Interviewer: The target is a DUF2846 domain-containing protein from Nocardia, possibly just one domain of it. Its sequence is: MVLAKCLPWRHGAGRVIKRSLIYSAADPALLAQDRATIVVHRTRSGWQMRYNAYGVVVDGHEVAKLRRGRTVEVSVLPGTHRVELTVNWSVASPSRRVTVSAGQRCYLVNTPKPYLRALATVHSREFLTLDLVPEPPSAAEDIPREGI

The starting minibinder is: ERFLHVSRDEFERYLAAALRRVGRELGLEIEVDALSVTPLDDGLIRVEAEWTVRSLREPGAPARRFRFSFPFDPEQLLREIRAVGSDEDFRLLQ

Modelled complex:
Amino acid sequence: MVLAKCLPWRHGAGRVIKRSLIYSAADPALLAQDRATIVVHRTRSGWQMRYNAYGVVVDGHEVAKLRRGRTVEVSVLPGTHRVELTVNWSVASPSRRVTVSAGQRCYLVNTPKPYLRALATVHSREFLTLDLVPEPPSAAEDIPREGI
Amino acid sequence: ERFLHVSRDEFERYLAAALRRVGRELGLEIEVDALSVTPLDDGLIRVEAEWTVRSLREPGAPARRFRFSFPFDPEQLLREIRAVGSDEDFRLLQ
């Protein structure tokens, strides 16, 4: 007996490009138990790309857009993932490898660089920051630094 | 208003010098080919520039040319320029 069917994801959630799973899970909560969450927060900035959303790329696939002052949550399978930010389809941040277990949340933050350093690196993967942080981004709303 | 108001030409020279210095710290030679500054309605300035970047670590590599246009907080930008500045830059800010 074939018990597994194509199970659509809930609409409106962040998405991860992955192979479709076909299984007969009767409870969506059971499906969610095998997931981890990558959380990407972009701090509010007065200058850097304030009109543009960054592409949030996980394992080479854009899964969300990240606007100034916003947070994106991406549901992923447990394991190691590559996270990076793009501007106009070009990778503009360092690539961060994160390893997550089922039920784990991993937090990354983009903060603006000093103006002159961002400008000097506008051509490269050092244009934008992307840093792993130990705490939820909302708890990190305390100002990490101001334009020095 | 909170800083010495410099002429447009002085500001542009200052910015170019600061970028070249920051570039050298990063192993890059930056030539500023064009630079202009335009006030924006929200108290920011728009800086538009074209520049050529060369690697100091790879002398044979071809230079790359870039264009950009970004809004800046002028007070913060001047603060950063002063922090990078030389004696020449401080003289220009007097």

How does it sit?

Designer: It wraps two helices and a sheet around the target's short helix from Tyr115 to Thr121. Binder Leu19 and Val22 meet target Leu116, while binder Trp51, Phe68, Phe70 and Phe72 surround target Leu119. Binder Glu25 forms a salt bridge with target Arg117, and binder Glu80 hydrogen-bonds to the backbone of target Tyr115 and Leu116. All structures here, and all verdicts on binding, are computed rather than measured.

Interviewer: With binder Leu15 to Lys, is binding tightened or loosened?

Designer: Loosened, by the look of the prediction. Leu15, in the first helix, only grazes target Leu116, yet with lysine no reliable pose emerges. A charge may be unwelcome beside that nonpolar patch, or the leucine may support the binder's fold. The starting design remains the baseline.

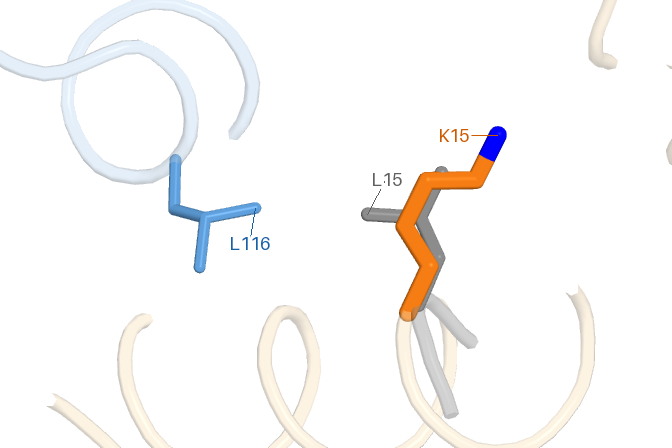
Binder Leu15 to Lys near target Leu116, with the old side chain gray, the new one orange and target residues blue. Only one of the repeated predictions is pictured each time, with dashes for its possible hydrogen bonds; a bond that most other predictions lack is treated as absent in the text.

Interviewer: How does Phe66 to Tyr with Phe68 to Gln rank against the baseline?

Designer: Level with it in predicted binding. Both sit on the binder's third strand. Tyr66 keeps the contact with target His123, while Gln68 gives up target Leu119 and just brushes Val122. Binder Trp51 now reaches that valine, which may compensate. Neither change is kept.

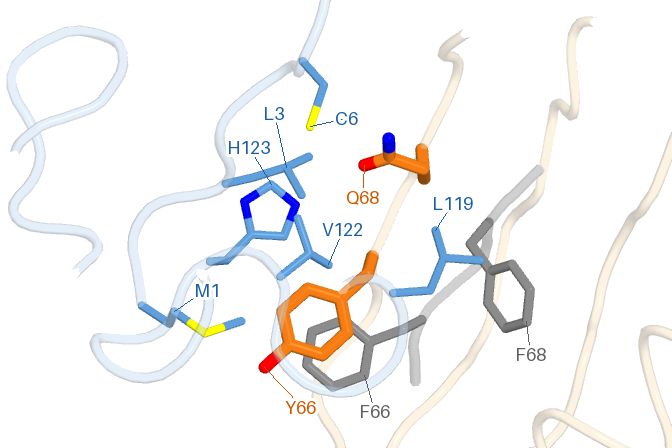
Binder Phe66 to Tyr and Phe68 to Gln, with target Leu119, Val122 and His123.

Interviewer: Phe68 to Tyr with Glu80 to Asp: better, worse or a tie?

Designer: Worse, as modelled. Tyr68 holds target Leu119 and adds Val122. Asp80, in the second helix, keeps the hydrogen bond to target Tyr115 but loses the packing against it and the bond to Leu116. The shorter reach is a plausible cause, though the two changes can't be separated.

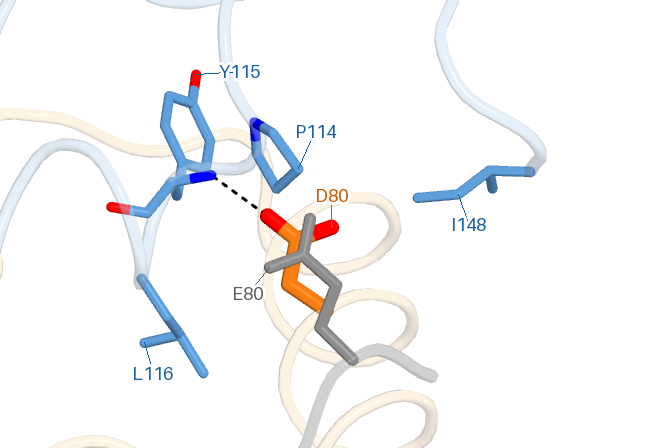
Binder Glu80 to Asp beside target Pro114, Tyr115 and Leu116.

Interviewer: Does Phe72 to His tighten or loosen binding?

Designer: It is predicted to loosen it. At the end of the third strand, Phe72 lies against target Tyr115 and Leu119. Histidine trades Leu119 for Trp47, the pose shifts, and binder Gln76 loses touch with Tyr115. A polar ring probably suits these hydrophobic surroundings less well.

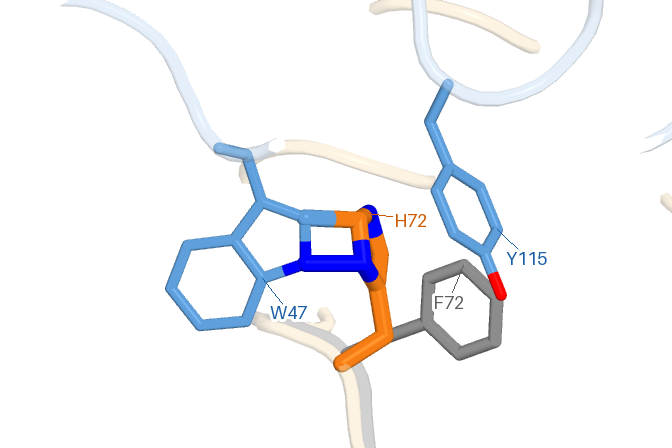
Binder Phe72 to His in superimposed models, with target Trp47 and Tyr115.

Interviewer: Where would you rank Phe72 to Asp, Gln76 to Trp and Arg79 to Ser together?

Designer: Far below the baseline, with no dependable pose predicted. Phe72 and Gln76 both rest against target Tyr115 in the baseline, while Arg79 has no lasting contact. Burying a carboxylate in place of phenylalanine is likely costly, but any of the three could contribute.

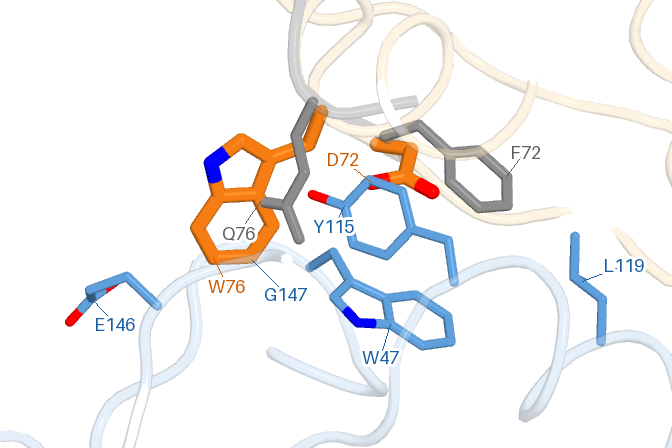
Binder Gln76 to Trp and Phe72 to Asp in superimposed models, near target Trp47, Tyr115 and Leu119.

Interviewer: And Phe72 to Leu: better, worse or tied?

Designer: Better in the prediction, so it becomes the baseline. Leucine keeps target Tyr115 and exchanges Leu119 for Trp47. Elsewhere, binder Val53 reaches target His123 and binder Phe68 gains Val122. Histidine has the same partners at this position, so the difference may be that leucine meets them with a wholly nonpolar side chain.

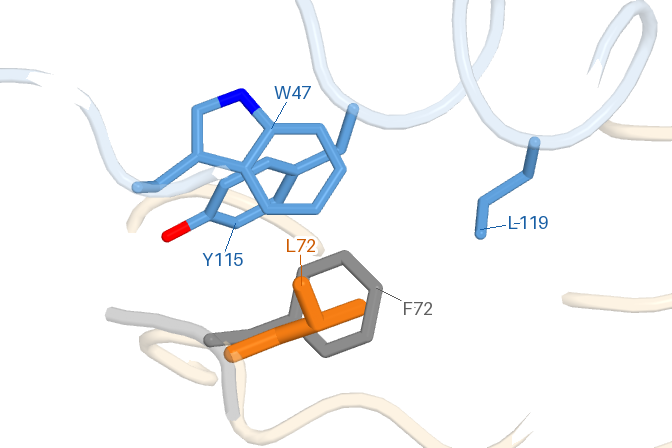
Binder Phe72 to Leu among target Trp47, Tyr115 and Leu119.

Interviewer: With Glu10 to Leu, Gln76 to Arg and Gly85 to Leu, is binding tighter or looser?

Designer: Tighter, the prediction suggests, and all three are carried forward. Arg76 lies against target Tyr115 as glutamine did, and its flat, charged tip could suit an aromatic ring. Positions 10, in the first helix, and 85, in a loop, have no consistent target contact before or after. The contacts don't reveal which change helps.

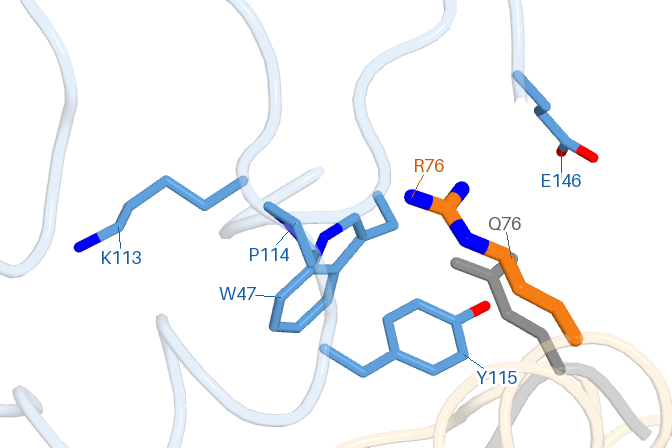
Binder Gln76 to Arg near target Trp47, Lys113 and Tyr115.

Interviewer: How does Val22 to Trp rank?

Designer: Below the baseline in computed binding. Valine, on the first helix, touches both target Leu116 and Arg117, whereas tryptophan keeps only Arg117. The large ring presumably can't fit where valine nestles against the leucine.

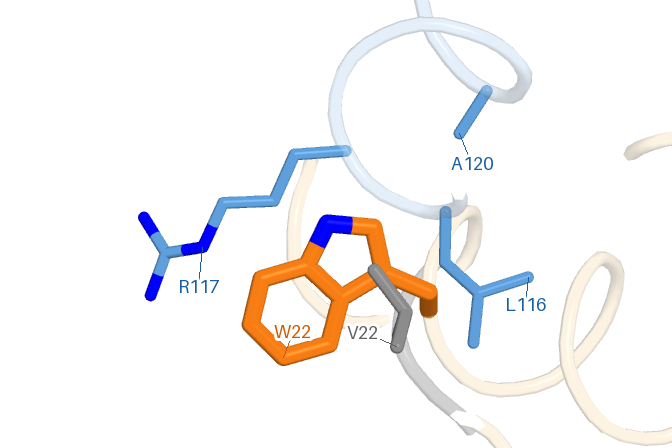
Binder Val22 to Trp with target Leu116, Arg117 and Ala120.

Interviewer: How would you tag Trp51 to Gln with Phe66 to Lys?

Designer: Better, as predicted, and the pair enters the baseline. Trp51, on the second strand, by now hardly reaches target Leu119, but glutamine hydrogen-bonds to that residue's backbone. Lys66 preserves phenylalanine's packing against target Val122 and His123 and adds a hydrogen bond to the Val122 backbone. Binder Arg67 gains a backbone hydrogen bond to target His123, and binder Ala18 and Val84 close on target Leu116.

The end of a helix and the loop after it often expose carbonyl groups, so hydrogen-bond donors may serve better here than aromatic bulk. The credit belongs to the pair.

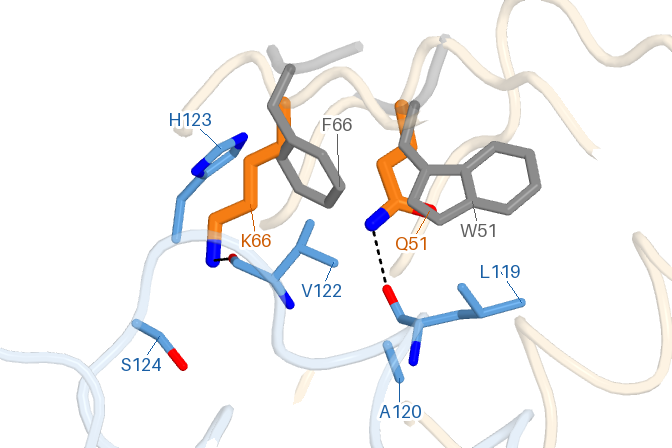
Binder Phe66 to Lys and Trp51 to Gln, with target Leu119, Val122 and His123.

Interviewer: Do Phe68 to Met and Glu80 to Met tighten or loosen binding?

Designer: They loosen it, going by the model. Met68 keeps target Leu119 and Val122. Met80 still packs against target Pro114, Tyr115 and Leu116, but both backbone hydrogen bonds vanish. Binder Leu77 also loses target Leu116, although binder Val22 and Val84 pick up target Ile148. I suspect the missing bonds, since a carboxylate suits the free backbone NH groups at the start of a helix.

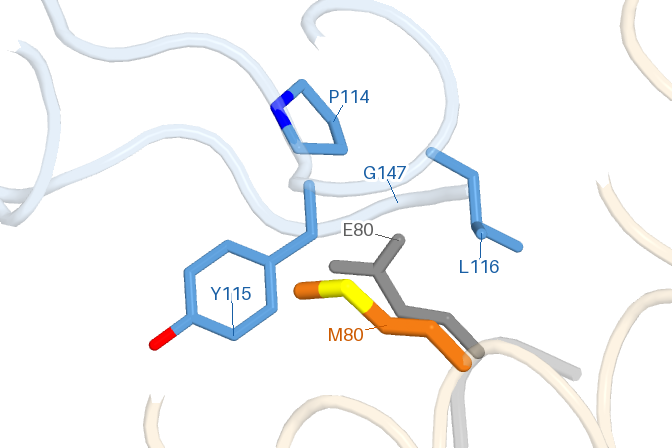
Binder Glu80 to Met beside target Pro114, Tyr115 and Leu116.

Interviewer: Where does Leu28 to Met with Leu72 to Trp rank?

Designer: Below the baseline, by prediction. Either residue at 28, on the first strand, only skims target Ala120 and Thr121. Trp72 keeps target Tyr115 and swaps Trp47 for Gln48 and Leu119. Binder Leu44 and Asp73 gain Trp47, but binder Phe70 loses it, and binder Arg67 loses its bond to target His123. The larger ring may be displacing the strand.

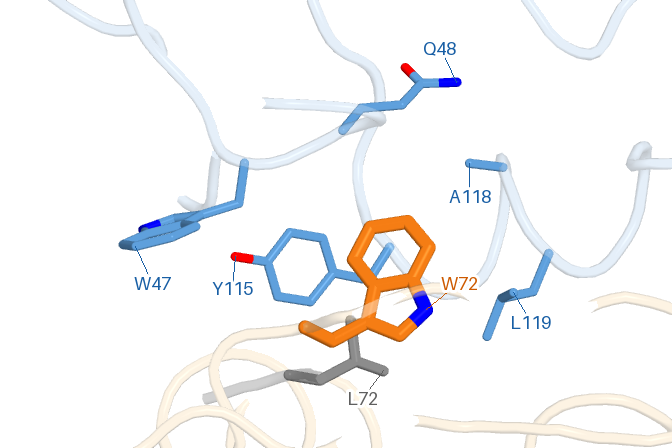
Binder Leu72 to Trp among target Trp47, Gln48, Tyr115 and Leu119.

Interviewer: Ala18 to Leu, Leu19 to His and Glu80 to Lys: better, worse or a tie?

Designer: Far worse in the prediction, which finds no trustworthy pose. All three original residues touch target Leu116. The variant adds bulk at 18, puts a polar ring at 19 and reverses the charge that accepts hydrogen bonds at 80. Any of these could be disruptive.

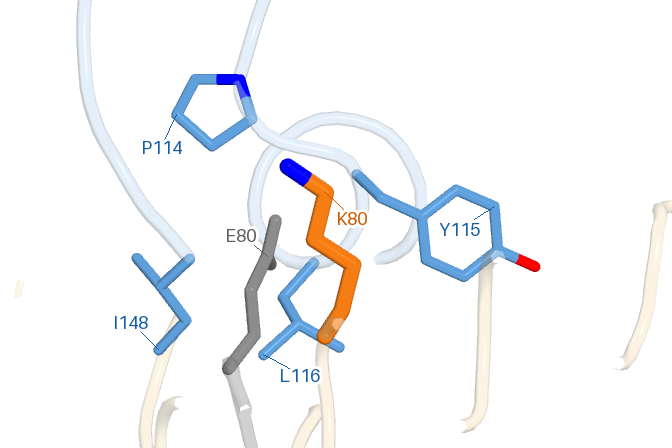
Binder Glu80 to Lys with target Pro114, Tyr115 and Leu116.

Interviewer: With Leu72 to Ile and Arg76 to Asp, is binding tightened or loosened?

Designer: Loosened, as computed. Ile72 keeps target Tyr115 but leaves Trp47 for Leu119. Asp76 still touches Tyr115, while binder Asp73 stops packing against it. Isoleucine's earlier branch may fit less well, or the short acid may be a poorer partner for the ring.

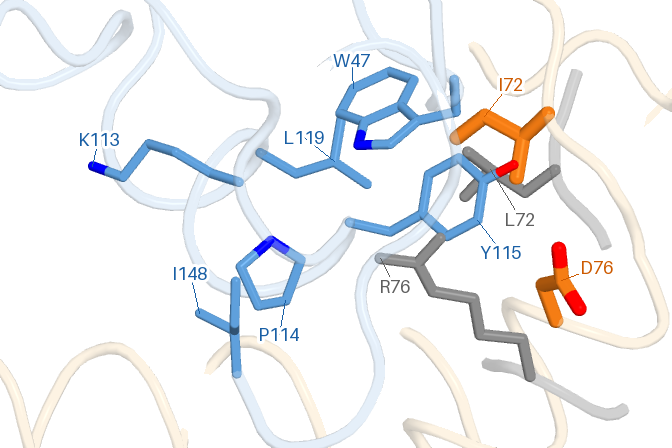
Binder Leu72 to Ile and Arg76 to Asp, with target Trp47, Tyr115 and Leu119.

Interviewer: How do Gln51 to Val, Pro71 to Asp and Leu72 to Ile rank together?

Designer: Below the baseline in predicted binding. Valine can't supply glutamine's hydrogen bond to target Leu119, and Ile72 again trades Trp47 for Leu119. Position 71 stays clear of the target either way. Binder Leu19 also loses target Leu116, and binder Lys66 stops packing against Val122. With several losses, no single change can be blamed.

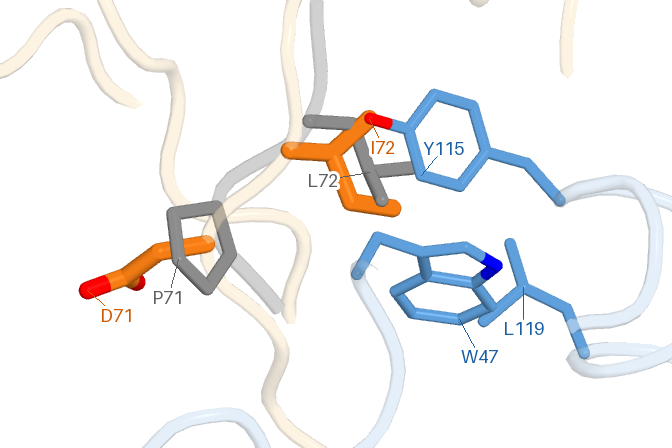
Binder Leu72 to Ile and Pro71 to Asp, near target Trp47, Tyr115 and Leu119.

Interviewer: And Leu15 to Arg with Arg76 to Lys: better, worse or tied?

Designer: Worse, the model indicates. Lys76 keeps target Tyr115. Arg15 brushes target Leu119 instead of Leu116, and binder Ala18 and Val84 both lose Leu116. This echoes lysine at 15, suggesting that a positive charge there is unsuitable, though the change at 76 may contribute.

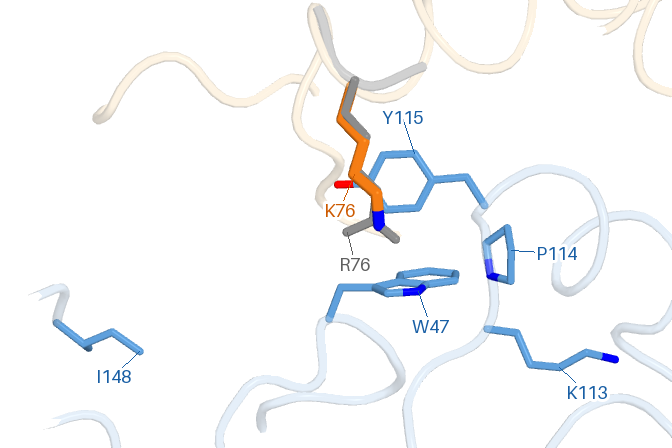
Binder Arg76 to Lys near target Trp47, Lys113 and Tyr115.

Interviewer: Which design comes out best overall?

Designer: The one combining Glu10 to Leu, Trp51 to Gln, Phe66 to Lys, Phe72 to Leu, Gln76 to Arg and Gly85 to Leu. It is predicted to bind far better than the start, with a confidently modelled interface. Its sequence is: ERFLHVSRDLFERYLAAALRRVGRELGLEIEVDALSVTPLDDGLIRVEAEQTVRSLREPGAPARRKRFSFPLDPERLLREIRAVLSDEDFRLLQ

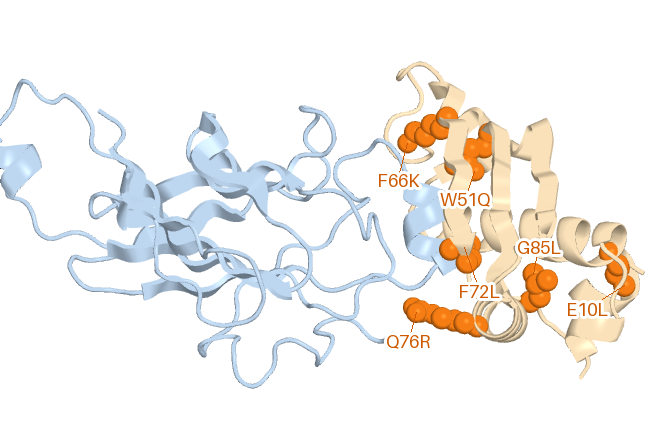
The final complex, with the target pale blue, the binder pale orange and side chains that differ from the start as orange spheres.

Interviewer: What does this target want from a binder?

Designer: The predictions favor a snug nonpolar cradle for target Leu116 and Leu119, built from binder Ala18, Leu19, Val22, Phe68, Phe70, Leu77 and Val84. They favor leucine at binder position 72, against target Trp47 and Tyr115, with Arg76 also on that tyrosine.

Around this core they favor polar side chains that reach the target's backbone: binder Glu80 at the start of the target helix, and Gln51 and Lys66 toward its far end. Binder Glu25 keeps its salt bridge to target Arg117.

They disfavor lysine at 15, tryptophan at 22 and histidine at 72. Less certainly, because other changes come with them, they also argue against arginine at 15, aspartate, tryptophan or isoleucine at 72, and replacing Glu80 with something shorter, nonpolar or positive.